The starting design was a nanobody that set all three CDR loops against the strands, loops and one helix of a nitroreductase from Actinomycetota.

Target sequence: MGVLTPLAVKVGSISWMPKLLPQIVKVDAAIQGVSGRRVSLLDIAGLPNIVMLVPGRKSGVPRLTRLLAVPSGENWLIAGSYFGGPTMPQWVFNVRAADEIEVRHSTSSGRFTPRELHDAERDAAWQELRSVWPNFDLYEKRTERLIPVFLLEPID

Starting nanobody: QVQLVESGGALVQPGGSLRLSCAASGFTFSLSSMRWYRQAPGKEREWVAGIFSGGGKSKYEDSVKGRFTISRDDARNTVYLQMNSLKPEDTAVYYCAKPKGGFRGSREYYWGQGTQVTVSS

The two are predicted to dock like this:
Amino acid sequence: MGVLTPLAVKVGSISWMPKLLPQIVKVDAAIQGVSGRRVSLLDIAGLPNIVMLVPGRKSGVPRLTRLLAVPSGENWLIAGSYFGGPTMPQWVFNVRAADEIEVRHSTSSGRFTPRELHDAERDAAWQELRSVWPNFDLYEKRTERLIPVFLLEPID
Amino acid sequence: QVQLVESGGALVQPGGSLRLSCAASGFTFSLSSMRWYRQAPGKEREWVAGIFSGGGKSKYEDSVKGRFTISRDDARNTVYLQMNSLKPEDTAVYYCAKPKGGFRGSREYYWGQGTQVTVSS
Repeated sequence: MGVLTPLAVKVGSISWMPKLLPQIVKVDAAIQGVSGRRVSLLDIAGLPNIVMLVPGRKSGVPRLTRLLAVPSGENWLIAGSYFGGPTMPQWVFNVRAADEIEVRHSTSSGRFTPRELHDAERDAAWQELRSVWPNFDLYEKRTERLIPVFLLEPID
Repeated sequence: QVQLVESGGALVQPGGSLRLSCAASGFTFSLSSMRWYRQAPGKEREWVAGIFSGGGKSKYEDSVKGRFTISRDDARNTVYLQMNSLKPEDTAVYYCAKPKGGFRGSREYYWGQGTQVTVSS
């Protein structure tokens, strides 16, 4: 857990923060661009994160997304929360359609298969997610849509 | 602690069938992939089959494809290997395995003690 993580949790809980999402994305992209994609806002906040490359549903072209991800044994857990906004993140639809995705973490990369979790499995995974980023509970309350949770499992 | 215990190994005739079981504990079984490996005398341990969490996807080594079926029962924390059309070359100690990590050549496994399968006329 990083030194700045408690501050990031508090700032991220602010009710009007989702309105700043476009600006946050621009700042994050600038940080990643200047650092050669070595550093992101998630890294500064001390949060575990991955880059996933997911084939676009129509184009087949890999779409690159950096997001918070919680390690779970050999696997990763991710959630399509979008700060509790009503709109589903586009990567969710691409992940649902994908048989395999590439995951990058630090200097490592590998192929993973995504599985959307439901019911008891989702509830267990949710507890792991919220233990790392408590604001997931806030996002769940902000939106009427069910926040999708995926398990990413390594292929070998 | 992760524990894997294989059972069901036996002596069978060529063309016969056998079902192996692996009882698992010490981890969240339903969220983990499981694998079967085998080791013939004097040979290296080789991958046989794998099953992803949720049971929807399975993969097989080419020589067993169509003959072996991996499955799982998450309620009983158990993975199975149904082996049909057994051949003498299937003779080996069969091991249940769970990966420790997900990236590249540093991958390590938890192993069971193994169960002996012998296919002999």

With each chain numbered sequentially, rather than by an antibody scheme, L31 in CDR1 lay against target L117, E121 and L151. F52 in CDR2 covered target T113, E153 and I155, while F103 in CDR3 nestled in a target patch including W76, V103, H105 and F112. All structures and binding effects here were computed, not measured.

The first variant changed L to I at position 31 and P to R at position 99, where proline had rested on target E74. Predicted affinity rose, and this became the current lead. I31 kept a backbone hydrogen bond to target N75 but lost the leucine's packing. R99 touched target E74 and P154 and bonded to the backbone of D156, while binder R35 gained hydrogen bonds nearby. These gains may have outweighed the loss, though neither mutation was tested alone.

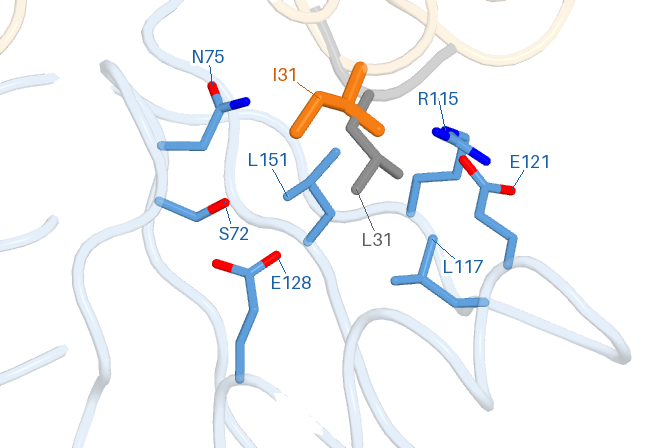
L to I at position 31 near target N75, L117, E121 and L151, with the old side chain gray, the new one orange and the target blue. Here and below, any dashes link polar atoms that lie close in one sampled model; the text counts only contacts that most of the models share.

Next came S to T at position 32 and S to I at position 33. S32 had grazed target E74 and E153, and S33 had made a backbone hydrogen bond to E74. The calculation strongly disfavored the pair and yielded no reliable pose. Branched side chains may have been too bulky here.

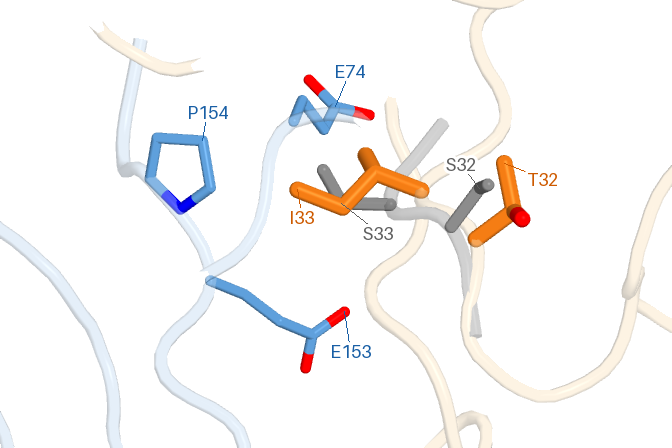
S to T at position 32 and S to I at position 33, near target E74, E153 and P154.

Changing K to R at position 98 replaced a lysine that formed a salt bridge with target E74. Predicted binding was far weaker, and the nanobody could not be placed with confidence. Since the charge was preserved, arginine's larger head group was a plausible cause.

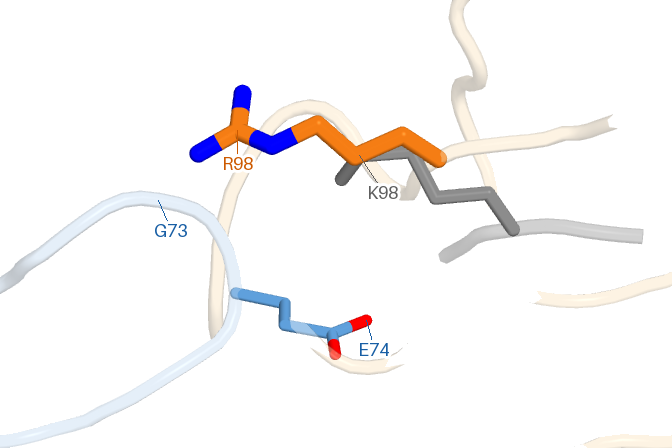
K to R at position 98, beside target G73 and E74.

The mutation G to A at position 102 added a methyl group where glycine had only brushed target G73. The modelled interface improved, and the change was kept. Alanine packed against target W76 and F112, probably extending the hydrophobic contact made by its neighbour F103.

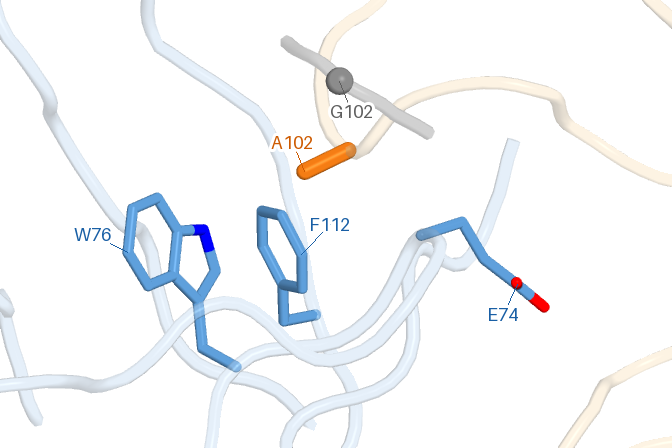
G to A at position 102, with target E74, W76 and F112.

Substituting F to K at position 52 removed the ring that lay on target T113, E153 and I155. Predicted affinity fell sharply. Lysine touched target E153 and bonded to the backbone of P154, and the nanobody shifted. CDR1 gained contacts, but binder K98 lost its salt bridge and A102 left target F112. The losses apparently dominated.

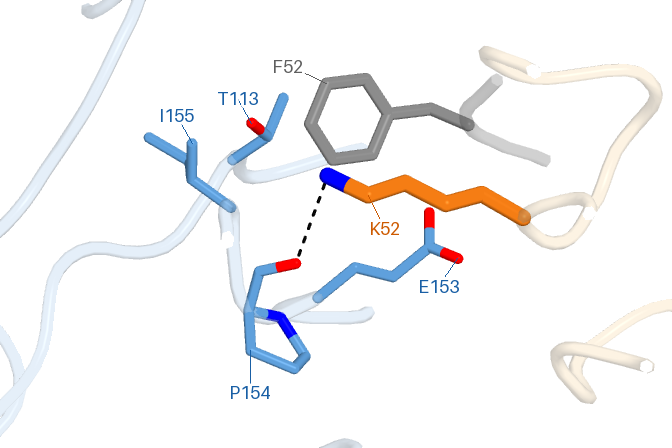
F to K at position 52, near target T113, E153, P154 and I155.

Another variant combined F to K at position 52 with S to I at position 30 and G to D at position 105. S30 had skimmed target R115 and E121, and G105 had no lasting contact. The calculation favored this trio, which became the current lead. I30 settled on target A120 and E121, while K52 scarcely reached the target. The pose shifted again, bringing binder T28 to target E128 and binder I31 to target L77 and A125, and breaking the K98 salt bridge. Because K52 alone was disfavored, its companions presumably compensated, perhaps through packing on the helix.

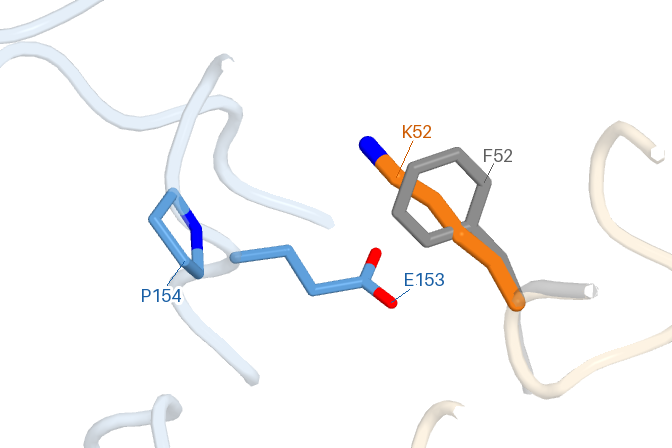
F to K at position 52, beside target E153 and P154.

I to R at position 31 was then paired with S to H at position 33. The isoleucine had sat among target L77, E121, A125 and L151, whereas the serine made only glancing contact. Predicted binding became much weaker, with no dependable pose. A charge in a largely nonpolar site, or crowding by histidine, could have been responsible.

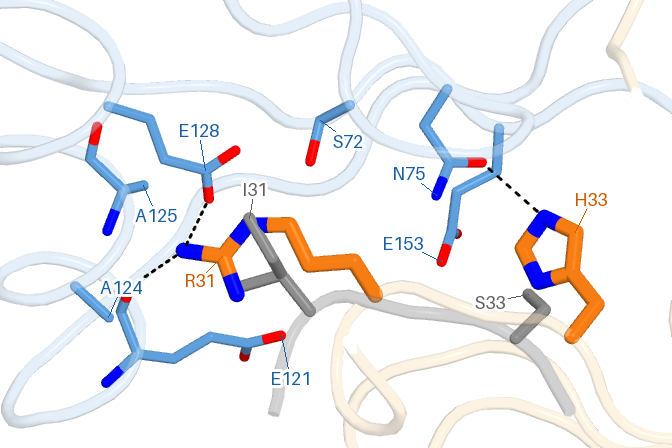
I to R at position 31 and S to H at position 33, near target N75, E121, A125 and E153.

R to P at position 107 altered a residue with no persistent target contact. Predicted affinity was essentially unchanged, and the current lead stood. Proline also stayed clear of the target. Elsewhere, binder T28 gained packing and R99 lost a salt bridge to target D156, changes that may have cancelled.

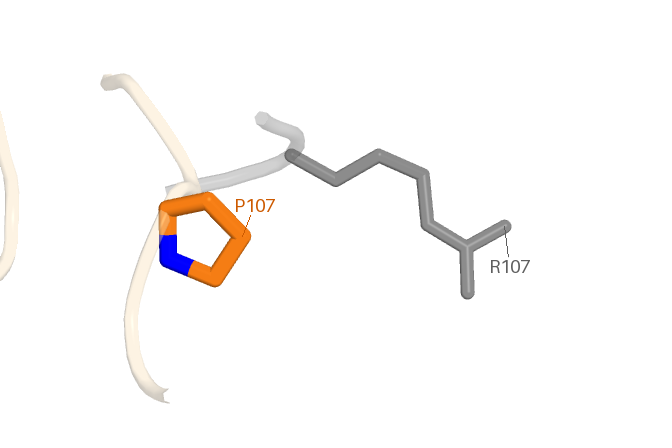
R to P at position 107, with no target residue close enough to show.

In CDR3, A to F at position 102 accompanied F to Y at position 103. Alanine had touched target E74 and F112, and phenylalanine had contacted target W76, V103, H105, S108, S109 and F112. The modelled interface deteriorated. F102 added target W76, but Y103 retained only S108. Either the added hydroxyl or the larger neighbour may have pushed the ring out of its site.

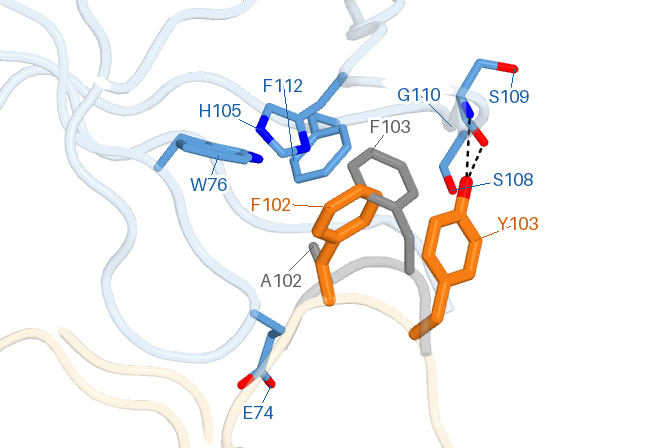
A to F at position 102 and F to Y at position 103, with target W76, H105, S108 and F112.

The following variant made three mutations: S to H at position 33, R to N at position 35 and R to Y at position 99. The serine had touched the target lightly, while R35 had formed salt bridges with target E74 and D156, and R99 with D156. The set was expected to hurt binding severely, and no trustworthy pose emerged. Removing positive charges opposite acidic residues was a likely cost, although histidine may also have interfered.

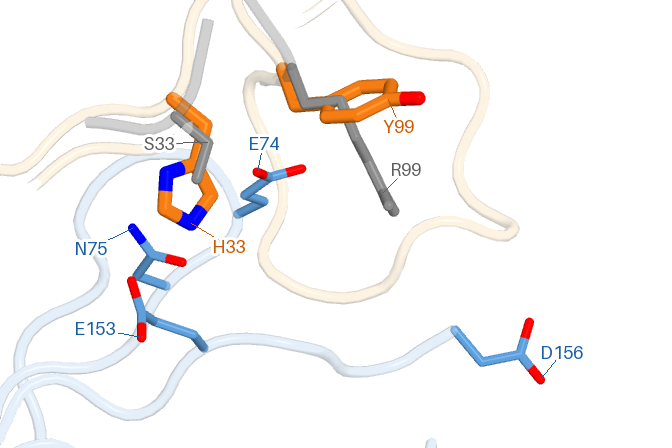
S to H at position 33 and R to Y at position 99, near target E74, N75, E153 and D156.

I to G at position 31 deleted the side chain lying against target L77, E121, A125 and L151. Predicted affinity dropped steeply, leaving the pose uncertain. This suggested that hydrophobic bulk anchored CDR1, though glycine's flexibility could also have loosened the loop.

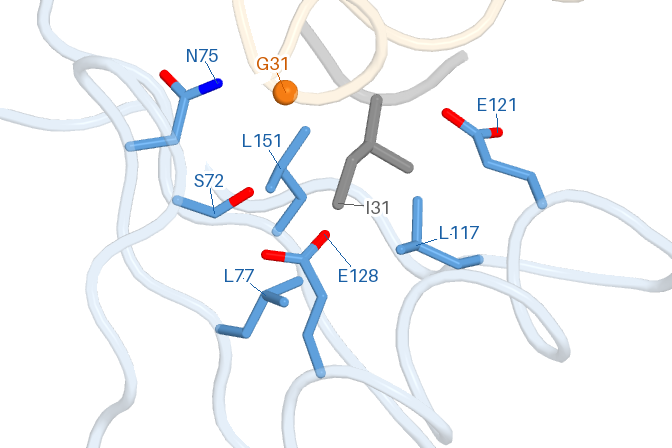
I to G at position 31, among target N75, L77, E121 and L151.

K to N at position 98 replaced a lysine that by now only grazed target G73. Predicted binding was stronger, and the mutation was carried forward. Asparagine made no stable contact itself, but binder R99 and G101 formed backbone-to-backbone hydrogen bonds with target E74 and G73, respectively, and binder K100 leaned on G73. A shorter side chain may have let CDR3 settle closer, consistent with the poor result for arginine.

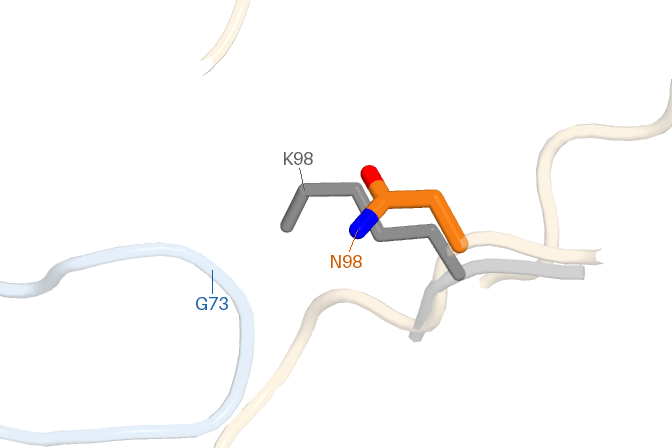
K to N at position 98, beside target G73.

I to R at position 30, I to Y at position 31 and S to E at position 53 were tried together. Both isoleucines had lain against the target helix, and the serine had hydrogen-bonded to target R115. The variant was heavily disfavored by the calculation, and no convincing pose was found. Disrupted helix packing was plausible, but the three effects could not be separated.

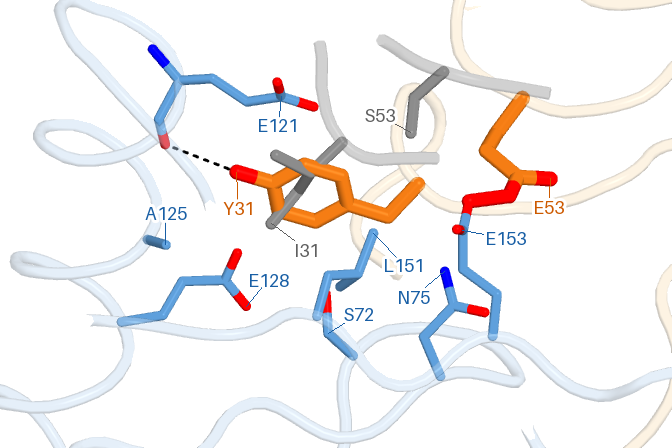
I to Y at position 31 and S to E at position 53, near target E121, A125, L151 and E153.

I to S at position 30 restored the original residue where isoleucine had covered target A120 and E121. The modelled interface deteriorated greatly. Serine barely reached target E121 and A124, and CDR3 lost contacts with target G73 and W76. This lone mutation supported the idea that I30 helped hold the whole pose.

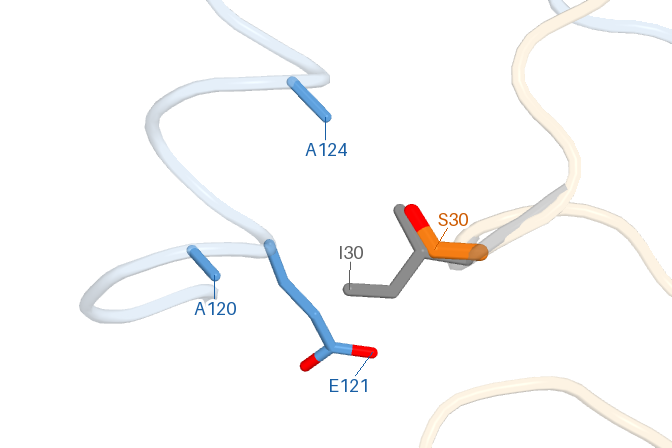
I to S at position 30, with target A120, E121 and A124.

A further variant joined I to E at position 30, K to H at position 100 and F to Y at position 103. The old residues had contacted the target's helix, G73 and aromatic patch, respectively. Predicted affinity fell a long way. H100 still touched target G73, but E30 met A124 instead of A120 and E121, and Y103 kept only target W76 and H105. Lost packing and a negative charge near target E121 may both have contributed.

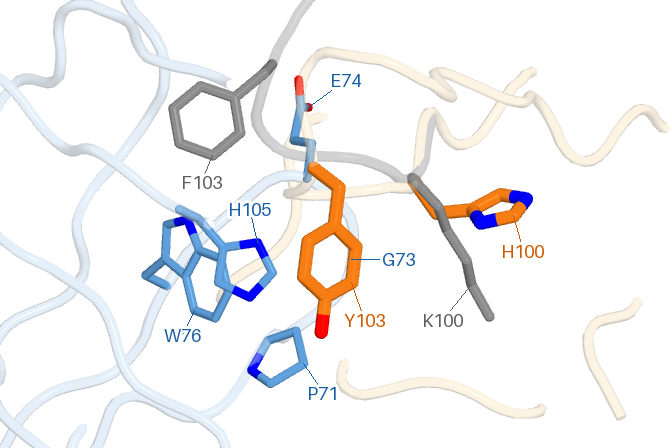
K to H at position 100 and F to Y at position 103, near target G73, W76 and H105.

The best design overall was the variant that introduced N98, which also carried I30, I31, K52, R99, A102 and D105. Its interface was modelled with confidence, and its predicted binding was far stronger than that of the starting nanobody.

Final sequence: QVQLVESGGALVQPGGSLRLSCAASGFTFIISSMRWYRQAPGKEREWVAGIKSGGGKSKYEDSVKGRFTISRDDARNTVYLQMNSLKPEDTAVYYCANRKGAFRDSREYYWGQGTQVTVSS

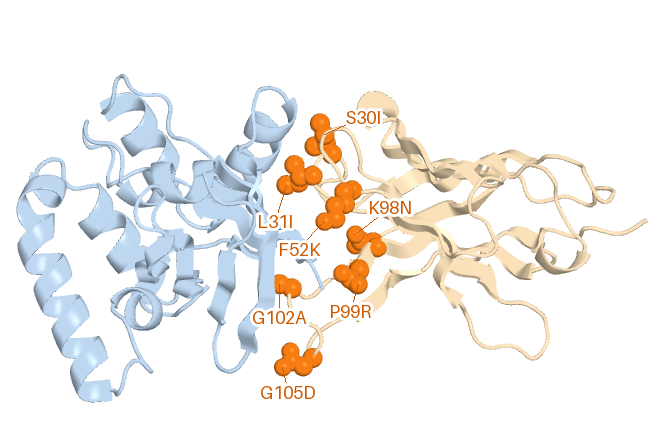
The final complex, with the target pale blue, the binder pale orange and the mutated side chains as orange spheres.

Against this target, the predictions favored two hydrophobic anchors: aliphatic side chains at binder positions 30 and 31 against the helix around target E121, and alanine at 102 with phenylalanine at 103 against target W76 and F112. The favored design also set arginines at 35 and 99 opposite the target's acidic E74 and D156, with a short, neutral asparagine at 98 and small serines at 32, 33 and 53. The calculations argued against serine at 30, glycine at 31, arginine at 98, and lysine at 52 without compensating mutations. Less directly, since these arose only in combinations, they discouraged bulk at 32 and 33, charged or aromatic residues at 31, charge at 30 and tyrosine at 103.